The target is a YafQ family toxin, the toxic half of a bacterial type II toxin-antitoxin system. The site is a mostly helical surface, bordered by a strand near the N-terminus, where lysines lie among aromatic and aliphatic side chains.

The toxin's sequence: MLEIFYTNQFKKDFKKAKKQGKNLEKLKEVLVLLQEQQTLPPKYKDHALTGNYIGTRECHIEPDWLLIYKIDGDKLILTLARIGSHSELFR

The starting binder, a 117-residue nanobody: EVQLVESGGGLVQPGGSLTLSCAASGFTDPIFRMAWYRQAPGKKRELVAYIIDEVLAVYMKSVKGRFTISRDNAKNSVYLQMNSLRAEDTAVYYCAASTMTDHPTYWGQGTLVTVSS

Predicted complex (target, then binder):
């Protein structure tokens, strides 16, 4: 299982998502797959990001609930960068 | 001074159960995540389970359904209930914590769990 790190902004984003009543079981499903280094199923629409988020990936836990993350396969590290809606993450 | 103190390790027969406890003290920032790691002789330390903010628990595949992590934020404590123990669960178990700020992960000294007939 990959080692997991969290940015300070992700920690704040997570607290906000919890207060919003987001379905944390859906996040758990994605984290399990990522930490086991499994390819995310197509429904998550996983893809690489560009610009300010170059070197990271984005997946859709729900249509407007996004996880921005990075995997360093050489170091076996998963880093969670951001979680939230399109408007929260890309403003 | 930040401290994490594990307890509850011991010798147990296959199929048995143990509860590990970890008490956190001396933290000035809120704890975001607590976790259990284990290290068997000659192997790398591996993440067993973690819990974020008492609500989101994730387990390694081999322990899912047998182990339960829980956290008591009021006591700054994390627990690992280990059921249906197997010989491959034999390891030193370490408590770990990460705070809301950008700090390295804090570690306890470990507690030995031995699963043997």
């Amino acid at each position: 299982m990959l080692e997991i790190f969290y940015t300070n902004q992700f920690k704040k984003d997570f607290k906000k998502a919890k207060k919003q009543g987001k379905n944390l079981e859906k996040l758990k499903e994605v984290l399990v797959l990522l930490q086991e280094q499994q390819t995310l199923p197509p429904k998550y629409k996983d893809h690489a990001l560009t610009g300010n988020y170059i070197g990271t990936r984005e997946c859709h836990i729900e249509p407007d609930w996004l996880l921005i993350y990075k995997i360093d396969g050489d170091k076996l590290i998963l880093t969670l960068a951001r979680i939230g809606s399109h408007s929260e993450l890309f403003r | 001074e930040v401290q994490l103190v594990e307890s509850g390790g011991g010798l147990v027969q296959p199929g048995g159960s143990l509860t590990l406890s970890c008490a956190a003290s001396g933290f000035t920032d809120p704890i975001f995540r607590m976790a259990w790691y284990r290290q068997a002789p000659g192997k790398k330390r591996e993440l067993v389970a973690y819990i974020i903010d008492e609500v989101l628990a994730v387990y390694m595949k081999s322990v899912k359904g047998r182990f339960t992590i829980s956290r008591d934020n009021a006591k700054n404590s994390v627990y690992l209930q280990m059921n249906s123990l197997r010989a491959e669960d034999t390891a030193v178990y370490y408590c770990a914590a990460s705070t809301m700020t950008d700090h390295p992960t804090y570690w306890g000294q470990g507690t030995l769990v031995t699963v043997s007939s």

Every structure here is predicted, and every effect on binding is computed from those structures rather than measured. Residues are numbered sequentially along each chain, not by an antibody scheme.

At the start, the binder's CDR1 rests F32 against toxin Y6, F10, K11 and F14. CDR2 reaches from the toxin's strand across its helices, while CDR3 runs past toxin N8, K11 and K15. Each mutant is made from the best design so far, the incumbent, and compared with it.

The first mutant, D102S with H103D in CDR3, appears beneficial to predicted binding. The backbone hydrogen bond at position 102 moves from toxin N8 to K11, and D103 grazes toxin N8, where histidine had no stable partner. The loop may sit better this way, though neither substitution can be credited alone. Both carry forward.

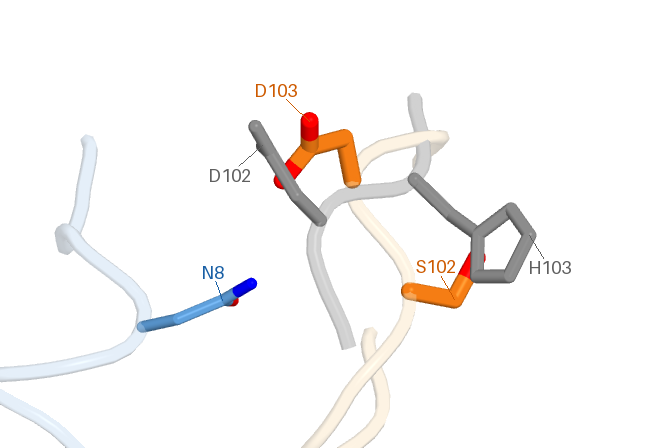
D102S and H103D beside toxin N8, with old side chains in gray, new ones in orange and the target in blue. Dashes in these pictures mark polar contacts in a single prediction; the text follows the consensus of the predictions, so the two can differ.

T105V, further along CDR3, seems to leave predicted affinity intact. Neither threonine nor the similarly sized valine makes lasting contact with the toxin, so trading a hydroxyl for a methyl probably matters little. The incumbent keeps T105.

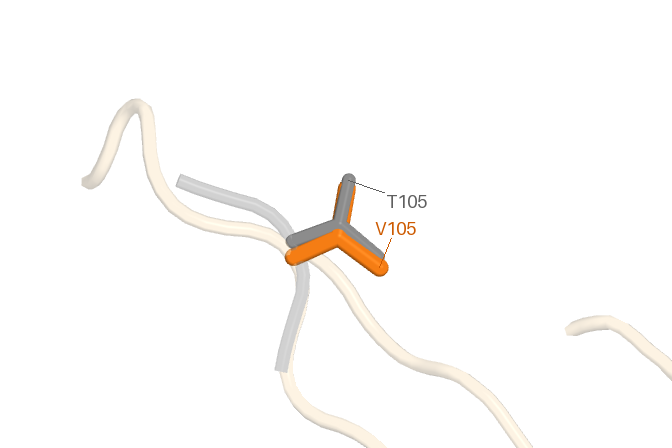
T105V, with no toxin residue near enough to draw.

Under S102W and D103S, the interface is expected to become weaker. Tryptophan only brushes toxin K11, and the backbone hydrogen bond to that lysine disappears, while S103 skims toxin Y6, N8 and K11. These glancing contacts seem a poor exchange for the bond, and the incumbent stays.

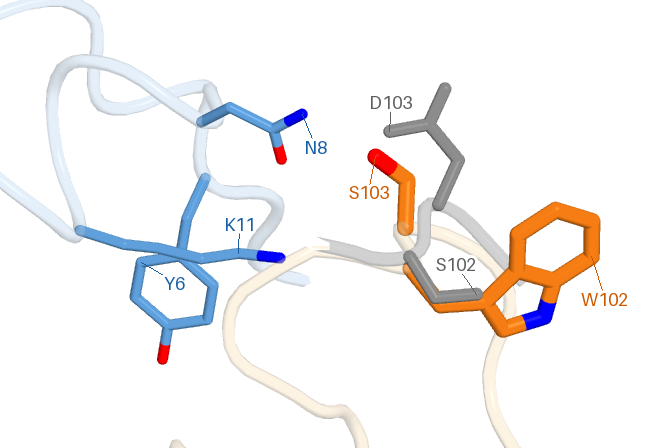
S102W and D103S with toxin Y6, N8 and K11.

In the T99D mutant, the modelled interaction is greatly weakened. This CDR3 position keeps its backbone hydrogen bond to toxin K11, but over in CDR2, D53 gives up its salt bridge and packing with toxin K15 and leans on K18. The added charge may disturb its surroundings, though the local contact does not explain so large a loss.

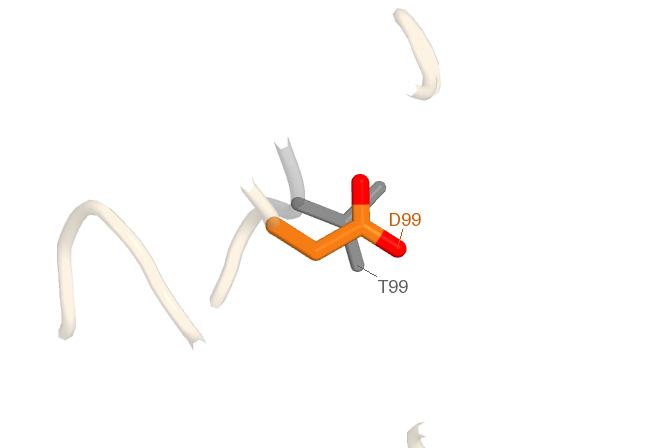
T99D, with no toxin residue within drawing distance.

The I52Y mutant shows sharply reduced predicted binding. In CDR2, isoleucine fits against the rings of toxin Y6 and F14, whereas tyrosine yields no reliable model of the complex. A longer, rigid side chain with a polar tip plausibly does not fit there.

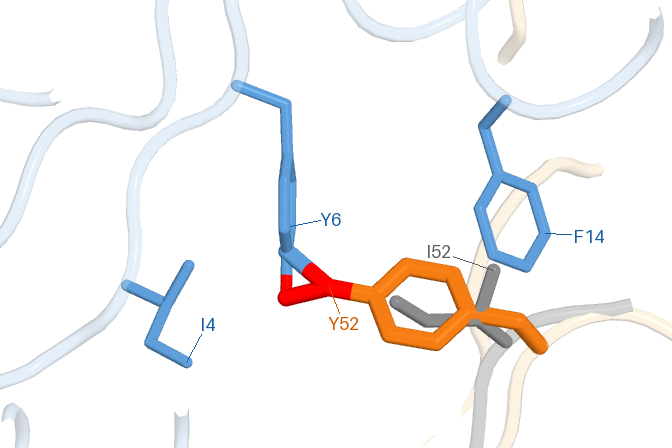
I52Y with toxin I4, Y6 and F14.

Y50L with V55D, both in CDR2, appears highly detrimental to computed binding. Leucine still meets toxin I4 but loses tyrosine's packing and hydrogen bond with Q35. Aspartate forms a salt bridge to toxin K18 in place of valine's packing against K18 and L24. Binder L56 and A57 also let go of toxin K28, suggesting that the new charge pair cannot make up for a loosened loop.

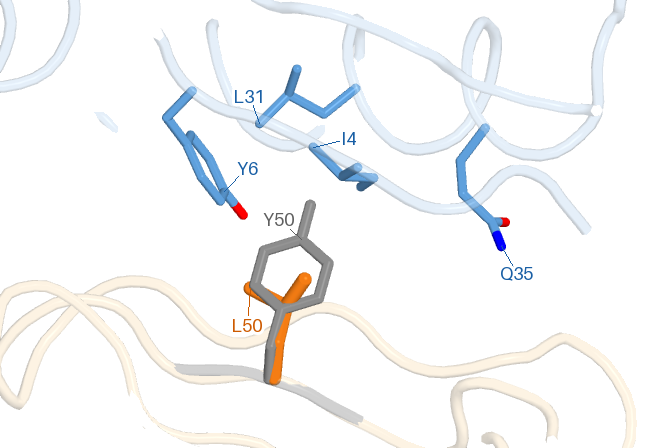
Y50L with toxin I4, Y6, L31 and Q35.

F32D with I52M seems to diminish predicted affinity severely. The original side chains share the toxin's aromatic patch around Y6 and F14, and the mutant cannot be placed on the toxin with confidence. Burying a carboxylate among those rings is probably costly, although the methionine may contribute too.

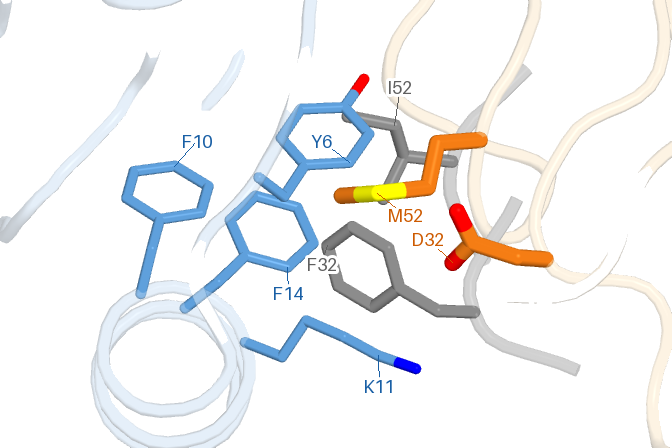
F32D and I52M with toxin Y6, F10, K11 and F14.

Under F32T and Y50E, the interface is predicted to become far weaker. The binder loses both the ring that covers the aromatic patch and the ring that spans toxin I4 and Q35, and no dependable complex emerges. A small polar residue and an acid presumably cannot replace those broad packing surfaces.

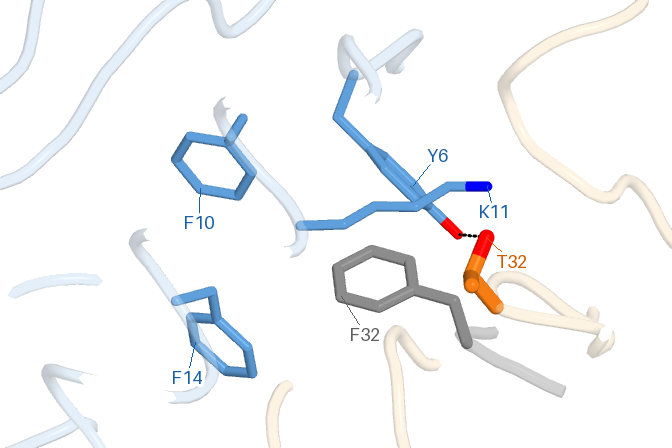
F32T with toxin Y6, F10, K11 and F14.

In the mutant carrying Y50I and D53Y, the computed interaction is much weakened. Isoleucine makes only faint contact with toxin I4 and Y6 and none with Q35. Tyrosine at 53 finds toxin F14 but forfeits the salt bridges to K15 and K18. CDR2 also releases toxin K28, as it does in the mutant containing Y50L, which hints that Y50 helps seat the loop.

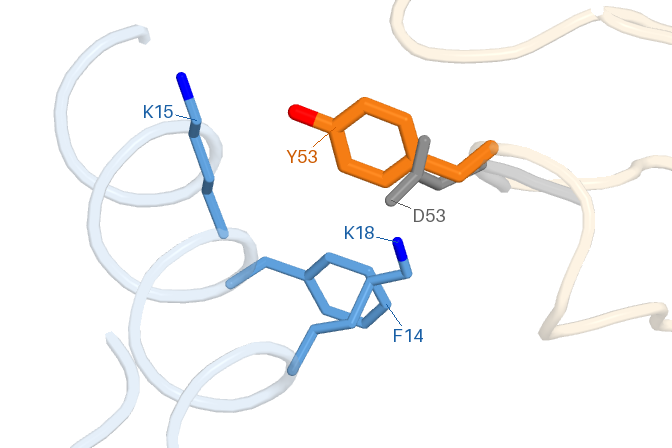
D53Y with toxin F14, K15 and K18.

The mutant combining F32E and T101N shows greatly reduced binding in the predictions, with no trustworthy arrangement of the two proteins. In the incumbent, CDR3's T101 only grazes toxin N8, while F32 is well packed in the aromatic patch. The acid at 32 is therefore the likelier cause, though it is not tested alone.

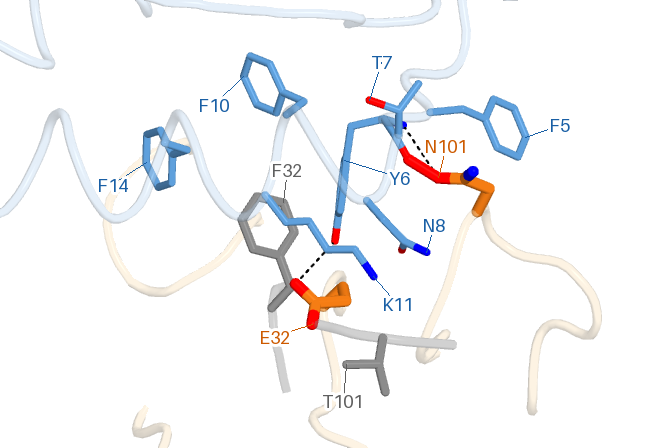
F32E and T101N with toxin residues including Y6, N8, F10, K11 and F14.

R33Y in CDR1 appears detrimental to modelled binding. Tyrosine keeps arginine's packing against toxin Y6 and adds I4, while binder D53 stops packing against toxin K15. These contacts offer no clear explanation, but the extra packing evidently does not pay.

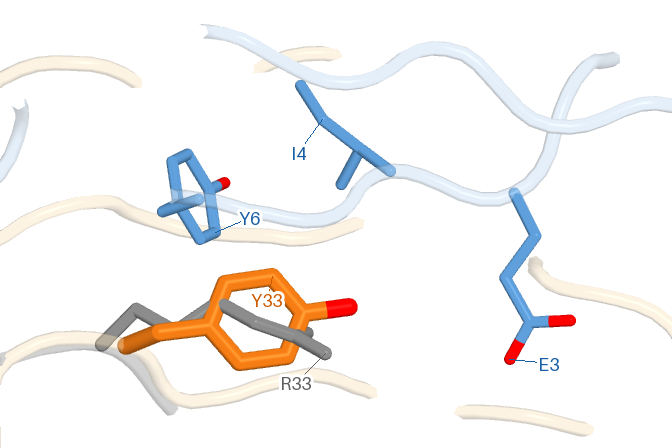
R33Y with toxin E3, I4 and Y6.

I52T with V55Y seems to cut expected affinity steeply, leaving the binder's position uncertain. Threonine offers toxin Y6 and F14 a smaller, more polar surface, and tyrosine puts a large ring where valine nestles against toxin K18 and L24. Either change could spoil the fit of CDR2.

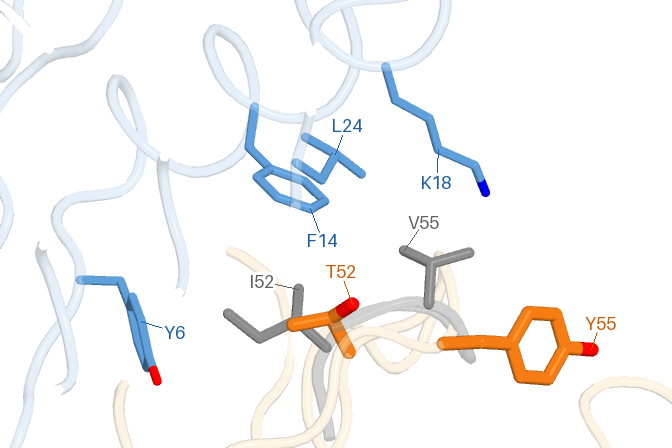
I52T and V55Y, laid onto the incumbent's pose, with toxin Y6, F14, K18 and L24.

Under E54D in CDR2 and P104E in CDR3, the interface is predicted to become stronger. Neither original residue has a steady partner on the toxin. The shorter aspartate now forms a salt bridge with toxin K18, while E104 remains unengaged. Binder D53 shifts its packing from toxin K15 to K18, binder T101 gains a backbone hydrogen bond to toxin N8, and binder D103 settles against toxin F5, although framework M60 leaves toxin M1. The salt bridge and a repositioned CDR3 may both help. The two substitutions join the incumbent together.

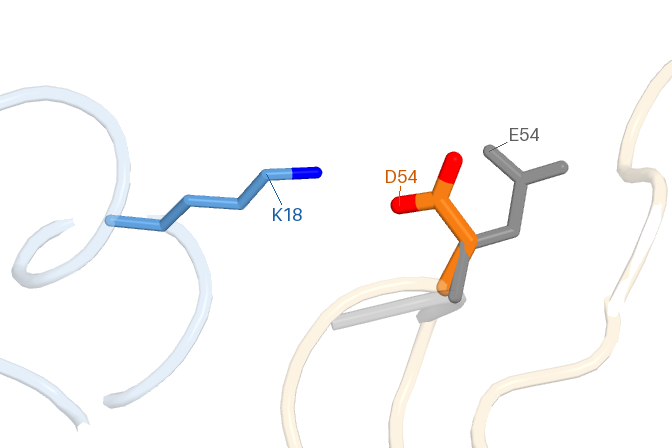
E54D with toxin K18.

In the F32M mutant, the predicted interaction is drastically weakened, and no convincing complex forms. This substitution isolates position 32, and even a hydrophobic replacement falls short. The site formed by toxin Y6, F10, K11 and F14 seems to need the flat, rigid shape of phenylalanine as well as its nonpolar surface.

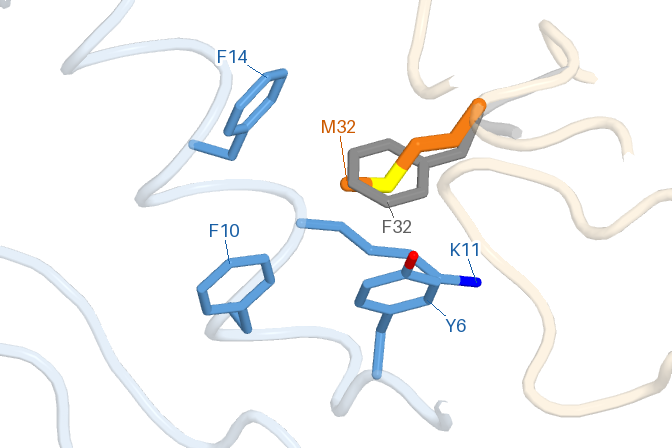
F32M with toxin Y6, F10, K11 and F14.

The mutant with D53W and M100W shows much reduced computed binding. W53 lies across toxin F14, K15 and K18 but cannot form aspartate's salt bridges. In CDR3, W100 keeps methionine's packing against toxin K11 and K15 but loses the backbone hydrogen bond to K11. Binder F32 slips off toxin F10 and F14, and binder D54 loses its salt bridge. The bulky rings may be prying the central contacts apart, a cost that a new salt bridge from binder R33 to toxin E3 does not offset.

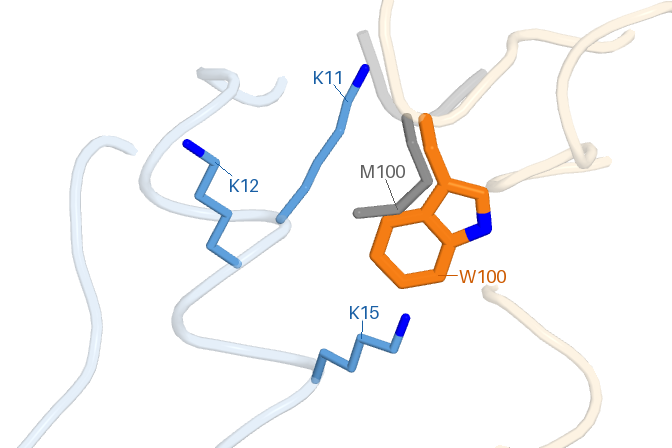
M100W with toxin K11, K12 and K15.

R33K with D53G appears harmful to predicted binding. Lysine still rests on toxin Y6 but lacks the hydrogen bond that arginine makes to it in the incumbent. Glycine offers a backbone hydrogen bond to toxin K18 in place of the salt bridges to K15 and K18, and binder D103 leaves toxin F5. The lost acid is a plausible cause, but the two substitutions cannot be separated.

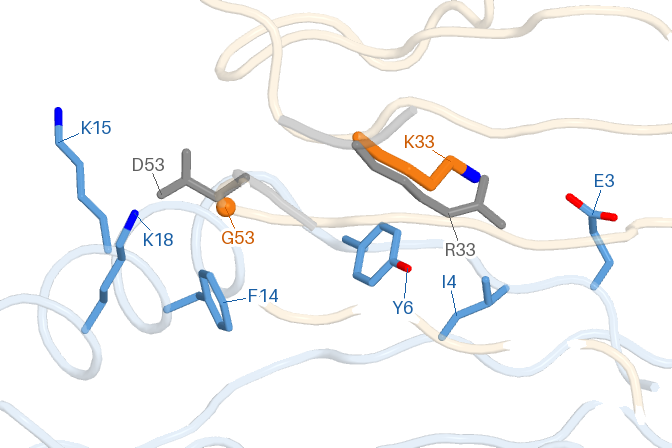
R33K and D53G with toxin E3, I4, Y6, F14, K15 and K18.

S98V in CDR3 seems to enhance predicted affinity. Serine has no consistent contact, whereas valine lightly touches toxin Y6 and K11. It may extend the nonpolar surface around binder F32, though such light contact is only a partial explanation. The gain comes despite binder R33 losing its hydrogen bond to toxin Y6, so that bond looks dispensable. S98V is kept.

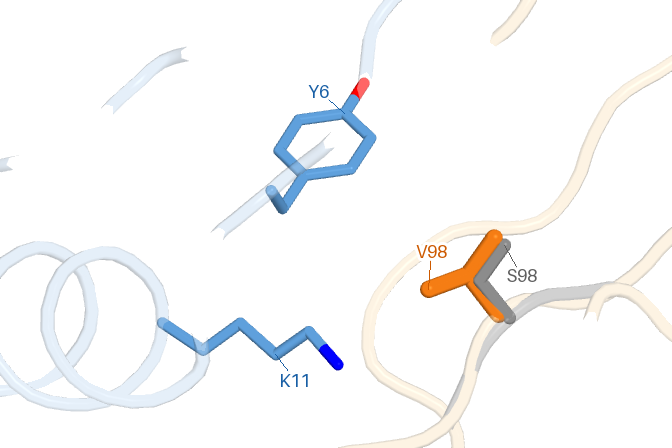
S98V with toxin Y6 and K11.

The best design overall carries E54D, S98V, D102S, H103D and P104E. Its interface is modelled with confidence, and it is predicted to bind far better than the starting nanobody.

Its sequence: EVQLVESGGGLVQPGGSLTLSCAASGFTDPIFRMAWYRQAPGKKRELVAYIIDDVLAVYMKSVKGRFTISRDNAKNSVYLQMNSLRAEDTAVYYCAAVTMTSDETYWGQGTLVTVSS

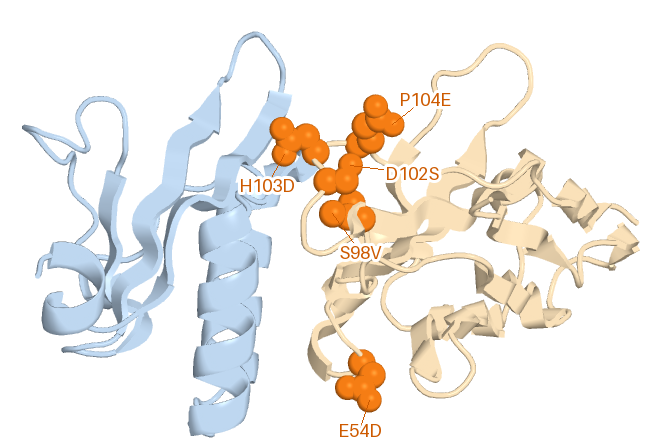
The whole final complex, with the toxin in pale blue, the binder in pale orange and the side chains that differ from the start as orange spheres.

The predictions favor a binder that covers the toxin's aromatic patch around Y6 and F14 with phenylalanine at 32 and isoleucine at 52, and reaches toxin I4 and Q35 with tyrosine at 50. They prefer arginine at 33, a compact valine at 55, and aspartates at 53 and 54 facing the toxin's K15 and K18 patch, though the evidence for 50, 53, 54 and 55 comes from paired substitutions. In CDR3 they favor valine at 98 and a backbone that hydrogen bonds to toxin N8 and K11, as it does with serine, aspartate and glutamate at 102 to 104.

They argue against removing the rings at 32 and 50, giving up the acid at 53, adding an acid at 99, or placing tyrosine at 33 or 52. Mutants with large aromatics at 53, 55, 100 or 102 also fare poorly. The predicted gains come from keeping the hydrophobic center intact and adjusting the lightly engaged positions around it.